# Reading a minibinder interface on the ribonuclease P protein

The target is the ribonuclease P protein component from Candidatus Falkowbacteria.

Target sequence: MLKKENRLTKEKEIENVFKKGKSSFDKTIGVKALPTKRSVSRFCIVISSKVSKKAVIRNKKKRQLREIIRLNLSKLEPGFDFFILGLPRIAGADYHEMEKSLSQHFKRLEVTKSFK

Starting minibinder, 94 residues: MRELIEKYAERHGMSEDYVDPAEVIFDMAWDQYQLRKARGEEDDDEDDEDDEDDEDGLMSKHEYRILRRLRNAMLEIFRKEMPEEYERMRREYQ

Predicted complex (target, then binder):
């Protein structure tokens, strides 16, 4: 579960990320990232309702994405706002597929720390 | 709607990355609106920062408000920048 300081919840701020953020999308997950002056990164996660009619399934996907982010937070540059969209194909993706997709997006968006 | 989004992206030199997620957001916002209207639900409730979905078929009220805001923001841009295309789309889809 993400700490409250890492949650992006304000609608206007989410709108700004969507409109101005850099994008990286595949058929499973879409990510938009916008640099901010904040010292921490924040994340908003939305799962497409077409993933499943069952709320328990959609909420499981949200929790899996939050866990992937939480475990990789130290590898990401601070100070970004992220909008993360679970696209319909995420319904057939397991945890490892989601982790791979999200990690590739973070690399493409150049928001990973330069440890390599 | 996709056609309008594509024309906007082309005019502003935006990548295809803008088109697909915008279309998904429009579709989700419309589907959720129809579901909530059919159930007689109000969408004026105070924000709940809990972002877990409560019922089968429905997104959380917070998520719906986010989607609705994103949809409205895109529509406002289209209405102001491409008024003739916007009005044609409105008659065809709404």
């Amino acid at each position: 579960m993400l700490k409250k300081e890492n949650r992006l919840t304000k609608e206007k701020e989410i709108e700004n990320v969507f409109k101005k953020g850099k994008s990286s999308f595949d058929k499973t997950i879409g990510v938009k990232a916008l640099p901010t002056k904040r010292s921490v990164s924040r994340f908003c996660i939305v799962i497409s309702s077409k993933v499943s009619k069952k709320a328990v399934i959609r909420n499981k996907k949200k929790r899996q994405l939050r866990e992937i982010i939480r475990l990789n937070l130290s590898k990401l540059e601070p100070g970004f706002d992220f909008f993360i969209l679970g696209l319909p194909r995420i319904a057939g993706a397991d945890y490892h597929e989601m982790e791979k997709s999200l990690s590739q997006h973070f690399k493409r968006l150049e928001v990973t720390k330069s440890f390599k | 709607m996709r056609e309008l989004i594509e024309k906007y992206a082309e005019r502003h030199g935006m990548s295809e990355d803008y088109v697909d997620p915008a279309e998904v957001i429009f579709d989700m916002a419309w589907d959720q609106y129809q579901l909530r209207k059919a159930r007689g639900e109000e969408d004026d409730d105070e924000d709940d920062e809990d972002d877990e979905d409560d019922e089968d078929g429905l997104m959380s009220k917070h998520e719906y408000r986010i989607l609705r805001r994103l949809r409205n923001a895109m529509l406002e841009i289209f209405r102001k920048e491409m008024p003739e295309e916007y009005e044609r789309m409105r008659r065809e889809y709404q």

Every structure and binding outcome here is a computed prediction, and none has been measured in an assay.

## The acidic loop and helix 3

Each mutant is compared with its parent, the best design so far. The first is Asp53→Gln/Glu63→Phe. In the binder's loop, Asp53 forms salt bridges with target Arg58 and Lys62, and Glu63 on helix 3 also pairs with that lysine. Our model estimates that the edits greatly diminish binding. The mutant cannot be placed reliably on the target. Removing acids from a basic patch is a plausible cause, but the two effects cannot be separated.

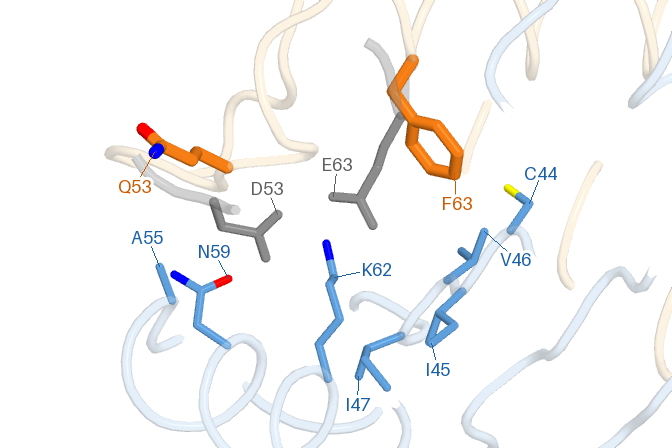
Asp53→Gln/Glu63→Phe near target Val46, Asn59 and Lys62, with old side chains gray, new ones orange and target residues blue. Throughout, dashed lines are the polar contacts of just the one model drawn; the text follows the consensus of the predictions, so the two can differ.

Glu49→Asp shortens a loop residue that only grazes target Lys4, Thr9 and Lys10. The edit is expected to leave affinity about the same. Asp49 finds no lasting partner, which suggests that there is little to lose here. Ties keep the parent in place.

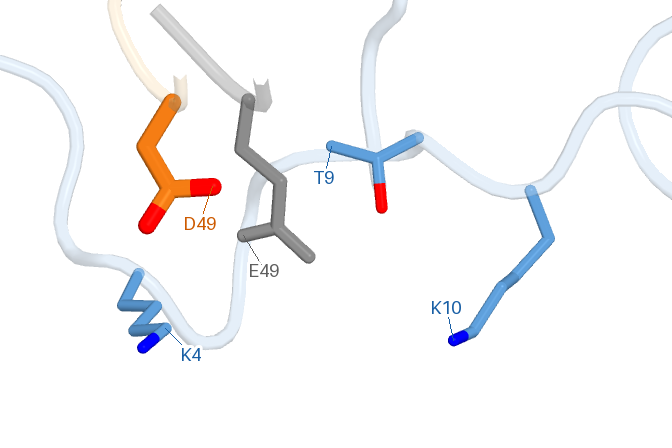
Glu49→Asp beside target Lys4, Thr9 and Lys10.

Ile25→Val/Asp53→Ala/Ile66→Arg alters the salt-bridging Asp53 and two hydrophobic residues: Ile25 on helix 2, against target Phe18, and Ile66 on helix 3, against target Ile14. This mutant shows a large loss in predicted affinity, and no trustworthy complex emerges. Placing a charge against a hydrophobic surface is probably costly, though the two shortened side chains may contribute.

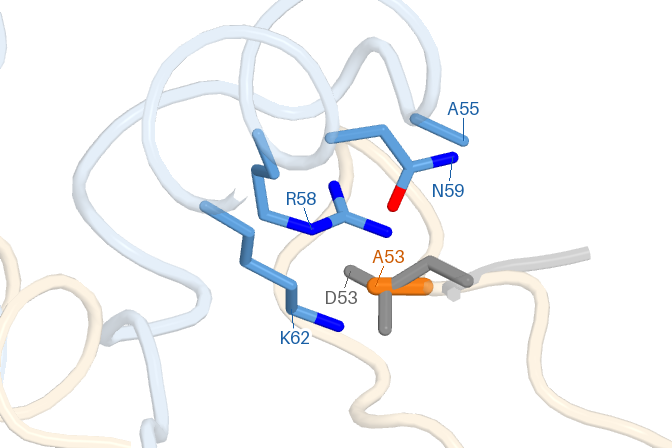
Asp53→Ala, laid onto the parent's pose, with target Ala55, Arg58, Asn59 and Lys62.

## Helix 2 and the loop that follows

Met28→Asp replaces a helix 2 methionine that rests against target Ser48. If you make this edit, predicted binding goes up. Asp28 hydrogen-bonds to target Ser48 and Ser49, including the backbone of Ser49. Elsewhere, binder Asp27 meets target Lys50, and binder Glu63 reaches target Val46 and Ile47. The likely reason is that hydroxyls and backbone amides donate hydrogen bonds, which a carboxylate accepts far better than methionine does. This mutant becomes the parent.

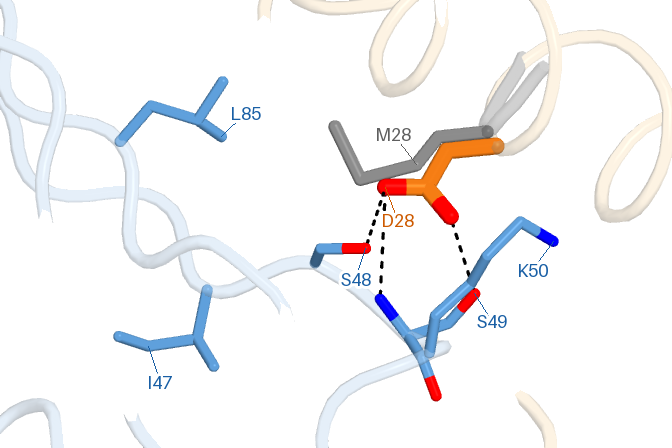
Met28→Asp among target Ile47, Ser48, Ser49, Lys50 and Leu85.

Asp27→Glu/Asp31→Glu/Asp56→Glu lengthens three acids. Asp27 leans on target Lys50, Asp31 pairs with its charge, and Asp56 touches target Lys54 and hydrogen-bonds to the backbone of target Ala55. Predicted target engagement is comparable to the parent's. Glu27 takes over the salt bridge, Glu31 bonds to target Ser49, and Glu56 moves to target Lys53. These exchanges seem to balance, and none is kept.

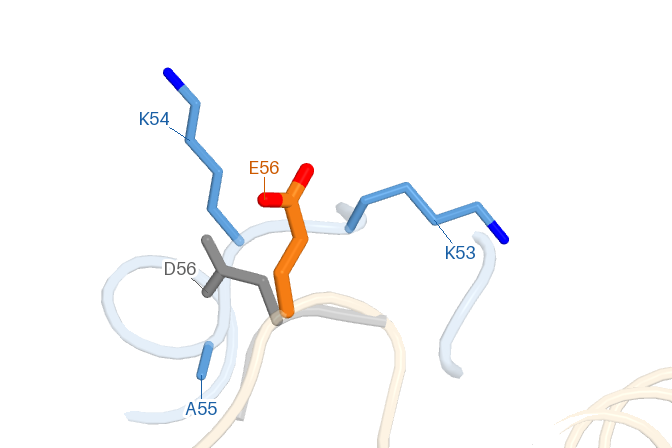
Asp56→Glu beside target Lys53, Lys54 and Ala55.

Asp28→Leu/Gln32→Met/Asp53→Ala replaces the serine-binding Asp28, the salt-bridging Asp53, and Gln32, which brushes target Ser49. The edits are predicted to make a poorer binder than the parent. It docks differently, and none of the new side chains holds a contact. Their inability to replace the aspartates' polar bonds may explain the move.

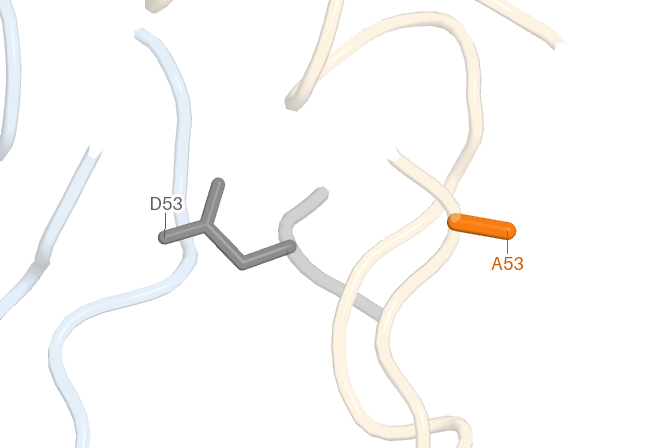
Asp53→Ala, with the parent laid onto the new pose and no target residue near enough to draw.

## Both helices and the connecting loop

In Tyr18→His/Gln32→Arg/Leu70→Gln, the binder's Tyr18 starts against target Phe25, Gln32 near target Ser49, and Leu70 against target Glu15, Phe18 and Phe83. Our model estimates that binding falls sharply. With no dependable bound structure, we can only infer the cause: polar glutamine should suit those aromatic rings poorly, though either other edit could also matter.

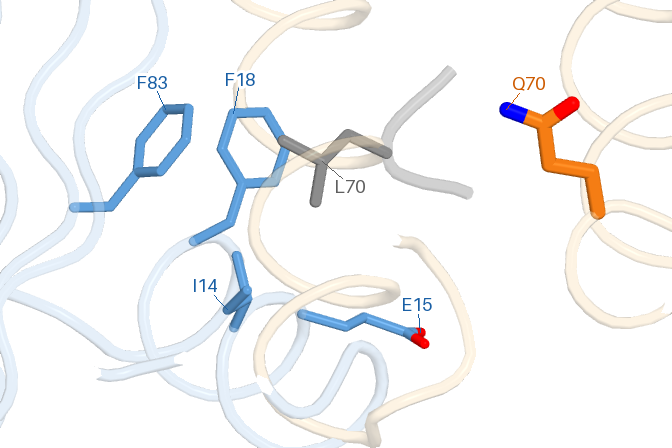
Leu70→Gln, laid onto the parent's pose, with target Ile14, Glu15, Phe18 and Phe83.

Asp17→Glu/Ile66→Phe changes residues that lie against target Phe25 and Ile14, respectively. The pair is expected to lower affinity. Glu17 only skims target Phe25 and Arg108, while Phe66 spreads across target Thr9, Glu11, Ile14 and Cys44. Binder Asp53 also leaves target Ala55. Touching more surface need not mean fitting better: the ring may be too bulky, although the loosened contact at position 17 is another candidate.

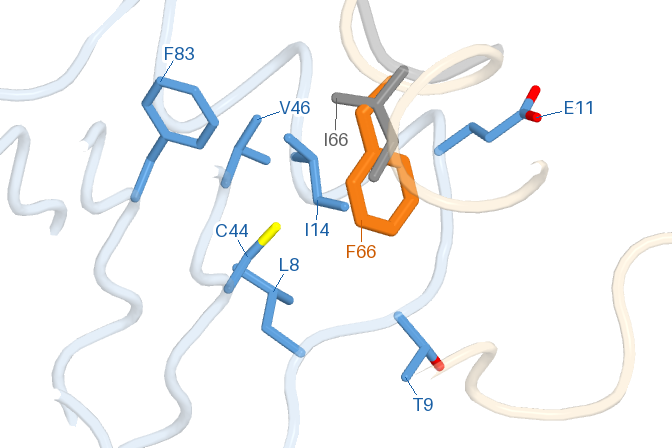
Ile66→Phe among target Thr9, Glu11, Ile14, Cys44 and Val46.

Asp56→Glu now appears alone, changing the residue that touches target Lys54 and bonds to the backbone of target Ala55. The mutant shows essentially no change in predicted affinity. Glu56 again shifts to target Lys53, and binder Asp51 loses its links to target Lys62 and Arg66. The loop apparently can give up some contacts at little cost.

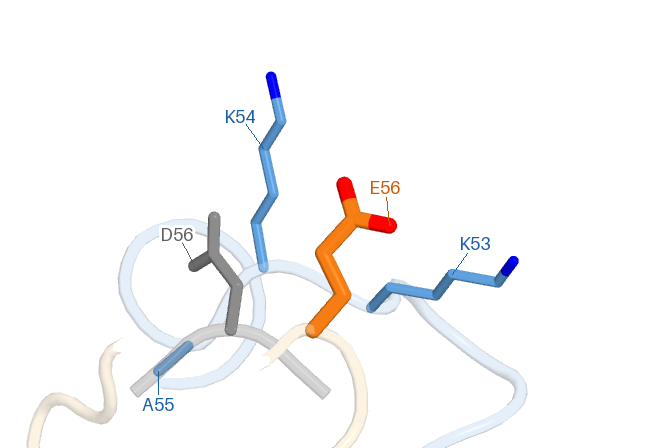
Asp56→Glu with target Lys53, Lys54 and Ala55.

Asp28→Tyr/Asp53→Asn removes the carboxylate facing the target's serines and the one bridging target Arg58 and Lys62. If you make these edits, modelled binding goes down steeply. Tyr28 lies against target Ser48, Lys50 and Leu85 and bonds to the backbone of target Gly86, while Asn53 has no stable partner. The ring's new contacts seem unable to make up for the lost polar bonds.

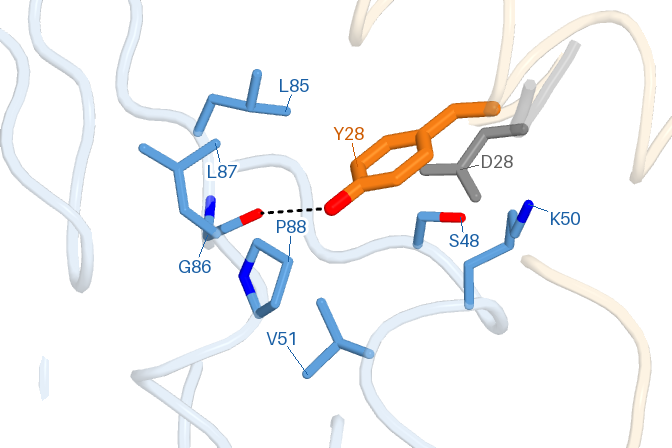
Asp28→Tyr among target Ser48, Lys50, Leu85 and Gly86.

Leu70→Trp enlarges the residue nestled against target Glu15, Phe18 and Phe83. It is predicted to leave the design a poorer binder. Trp70 keeps both phenylalanines and reaches target Lys32, but binder Ile25 loses target Phe18 and the loop's contacts rearrange. This isolated edit suggests a size limit, with the larger ring accommodated at its neighbours' expense.

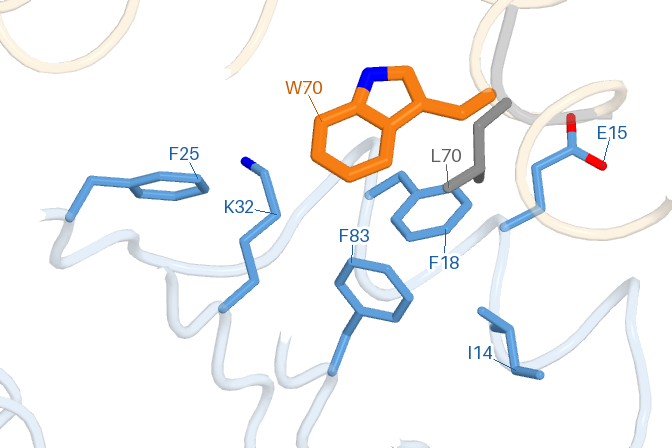
Leu70→Trp among target Glu15, Phe18, Lys32 and Phe83.

Next is Glu52→His/Asp54→Lys/Leu67→Phe. In the parent, Glu52 hydrogen-bonds to target Asn59 and pairs with target Arg66, Asp54 grazes target Ala55, and Leu67 meets target Val46. Our model estimates that binding hardly changes. The binder's His52 and Lys54 make only glancing contacts, while Phe67 adds target Leu85. Extra hydrophobic packing might offset a looser loop, or each change might simply matter little.

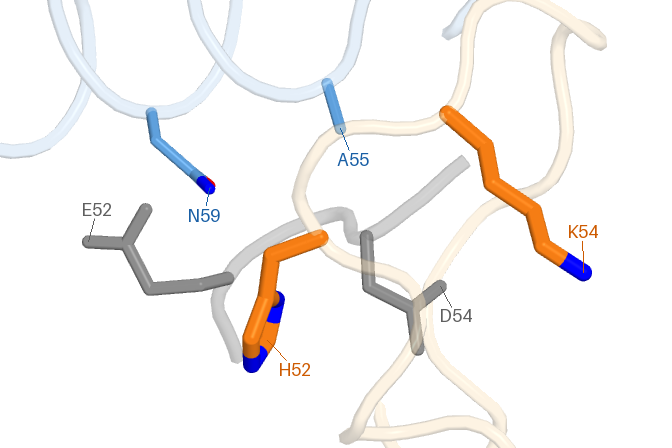
Glu52→His/Asp54→Lys near target Ala55 and Asn59, with the parent laid onto the new pose.

Glu52→Tyr/Ile66→Phe puts rings in place of the acid facing target Asn59 and Arg66 and the isoleucine against target Ile14. The pair is expected to lower affinity greatly, and the model settles on no convincing arrangement. Phe66 is the likelier culprit, since it appears in an earlier loss and position 52 tolerates histidine in the previous mutant, but tyrosine may add its own cost.

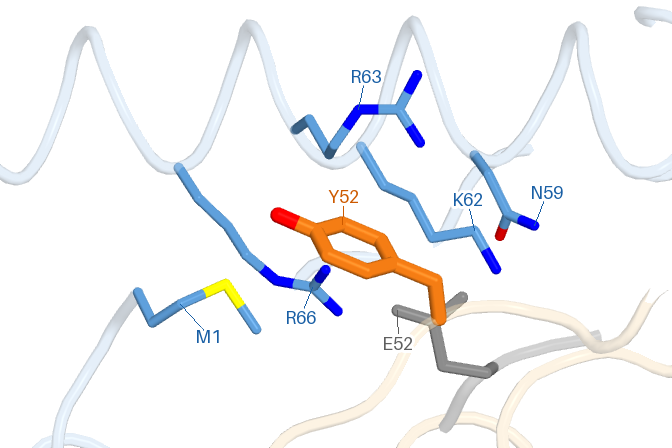
Glu52→Tyr near target Asn59, Lys62, Arg63 and Arg66.

Asp53→Leu/Arg65→Lys/Leu70→Ile changes the acid bridging target Arg58 and Lys62, the arginine paired with target Glu11, and the leucine on the target's aromatic patch. Predicted affinity comes out about unchanged. Ile70 retains target Phe18 and Phe83, Lys65 rests on target Glu11, and Leu53 merely brushes target Asn59. Binder Asp54 moves against target Ala55 and Arg58, perhaps compensating. Asp53 is therefore not indispensable, and the earlier losses cannot simply be assigned to it. The parent still carries only Met28→Asp.

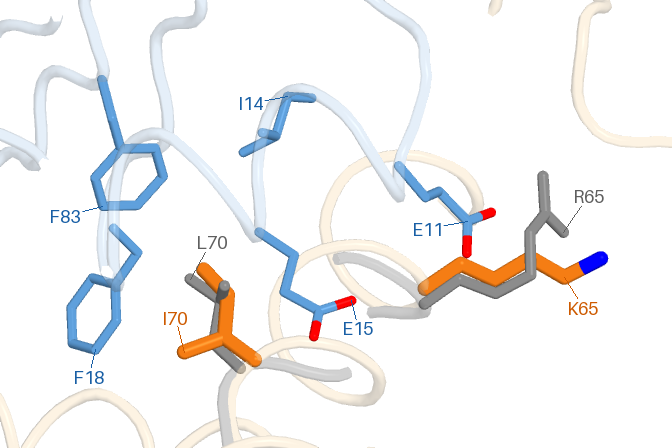
Leu70→Ile/Arg65→Lys with target Glu11, Ile14, Glu15, Phe18 and Phe83.

## The rim and centre of the interface

Met14→Glu/Ala22→Val changes two binder residues with no sustained target contact, one in the loop before helix 2 and one within that helix. Predicted target engagement improves on the parent's. Glu14 forms a salt bridge with target Lys32, Val22 lightly touches target Phe18, and binder Ile77 meets target Lys19. The new charge pair is an appealing explanation, but neither edit is tested alone. Both pass into the new parent.

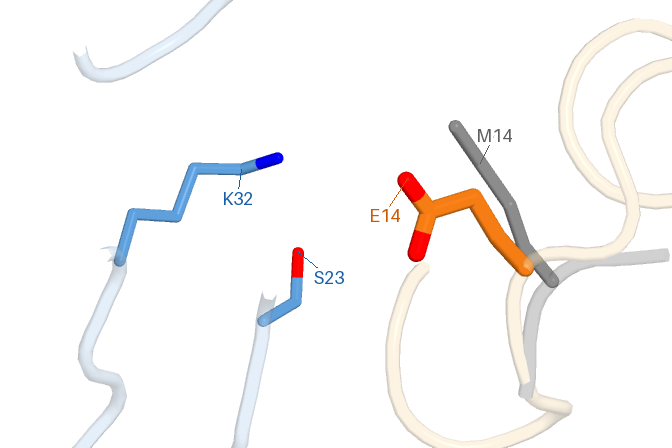
Met14→Glu beside target Ser23 and Lys32.

Next comes Asp28→Leu/Glu49→Asp/Ile66→Met. In this parent, Asp28 pairs with target Lys50 as well as bonding to the serines, Glu49 grazes target Thr9, and Ile66 sits against target Ile14 and Val46. The edits are predicted to make a far poorer binder, with no reliable docking. Because Glu49→Asp is neutral alone in the starting design, suspicion falls on positions 28 and 66.

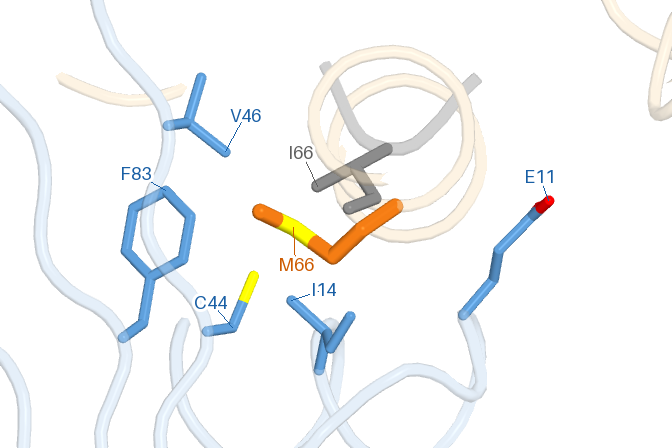
Ile66→Met, laid onto the parent's pose, with target Glu11, Ile14, Cys44, Val46 and Phe83.

Asp27→Glu/Leu58→Gly alters an acid lying against target Lys50 and a loop residue whose backbone bonds to target Arg58. Our model estimates that the edits diminish binding. Both contacts survive, so they do not explain the result. However, binder Glu52 loses its salt bridge to target Arg63, and binder Asp56 releases target Lys54 and Ala55. Glycine may make the loop too flexible to hold its neighbours in place.

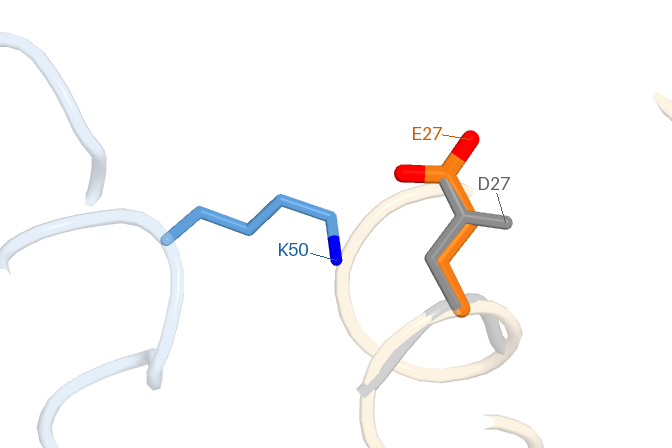
Asp27→Glu beside target Lys50.

Asp28→Met restores the starting residue where aspartate engages target Ser48, Ser49 and Lys50. This edit is expected to lower affinity greatly. Met28 only rests on target Ser48, and the binder shifts, separating its Glu14 from target Lys32 and its Ile25 from target Leu85. Tested alone in both directions, aspartate appears to anchor helix 2 through its polar bonds.

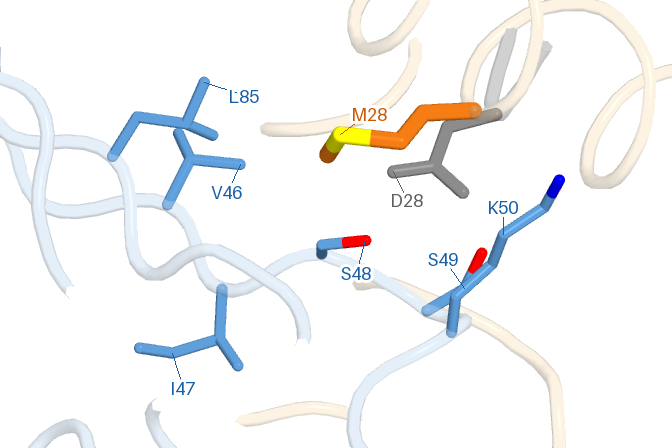
Asp28→Met among target Ser48, Ser49, Lys50 and Leu85.

Pro21→Gly/Asp31→Glu/Glu63→Ser spans helices 2 and 3. Pro21 lies against target Phe25 and Leu87, and Asp31 pairs with target Lys50. Glu63 touches target Val46, bonds to the backbone of target Ile47 and pairs with target Lys62. If you make these edits, predicted binding goes up. Glu31 keeps the salt bridge, while Gly21 and Ser63 make only faint contacts, so the edited sites do not explain the gain. Elsewhere, binder Asp17 gains target Asp26 and a salt bridge to target Lys27. Smaller side chains may let the helices settle better. All three edits are kept.

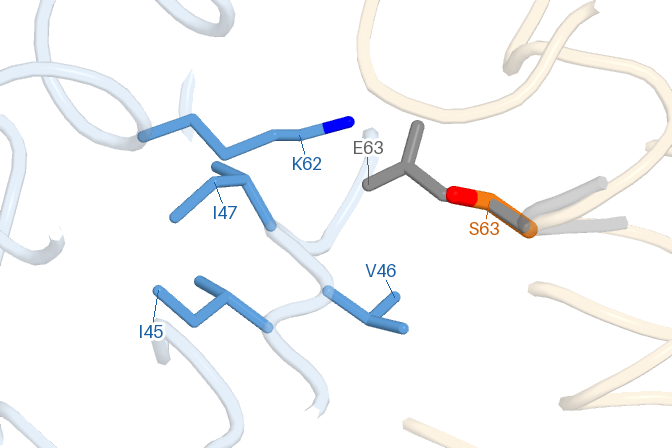
Glu63→Ser near target Ile45, Val46, Ile47 and Lys62.

## The whole interface

The best design overall carries Met14→Glu/Pro21→Gly/Ala22→Val/Met28→Asp/Asp31→Glu/Glu63→Ser. It is predicted to bind far better than the start, with a confidently modelled interface.

Final sequence: MRELIEKYAERHGESEDYVDGVEVIFDDAWEQYQLRKARGEEDDDEDDEDDEDDEDGLMSKHSYRILRRLRNAMLEIFRKEMPEEYERMRREYQ

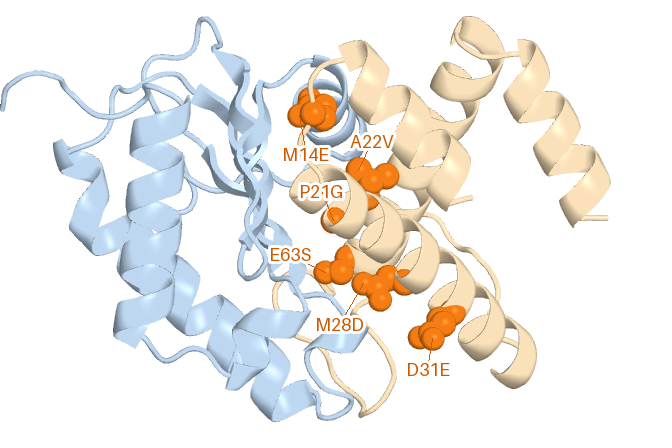
The final complex, with the target pale blue, the binder pale orange and side chains that differ from the start as orange spheres.

The predictions most clearly favor aspartate at binder position 28, facing target Ser48, Ser49 and Lys50. Methionine does worse there, as does every mutant containing leucine or tyrosine at that position.

They also favor medium-sized aliphatic residues on the target's hydrophobic surface: binder Ile66 against target Ile14 and Val46, and binder Leu70 against target Phe18 and Phe83, supported by binder Ile25 and Met74. Isoleucine appears tolerable at 70. Tryptophan is disfavored there, and glutamine at 70 and arginine, phenylalanine or methionine at 66 look risky, although these come only with other edits.

Around this core, the favored design matches charges. Binder Asp17 and Asp20 pair with target Lys27, binder Glu31 with target Lys50, and binder Arg65 and Arg69 with the target's Glu11 and Glu15 patch. Binder Glu14 ends up hydrogen-bonded to target Ser23, and small residues suffice at binder positions 21 and 63. Finally, the predictions favor an acidic loop along target Arg58, Lys62 and Arg66. Its individual side chains can vary, but be cautious with glycine at binder position 58, where the backbone itself holds the target.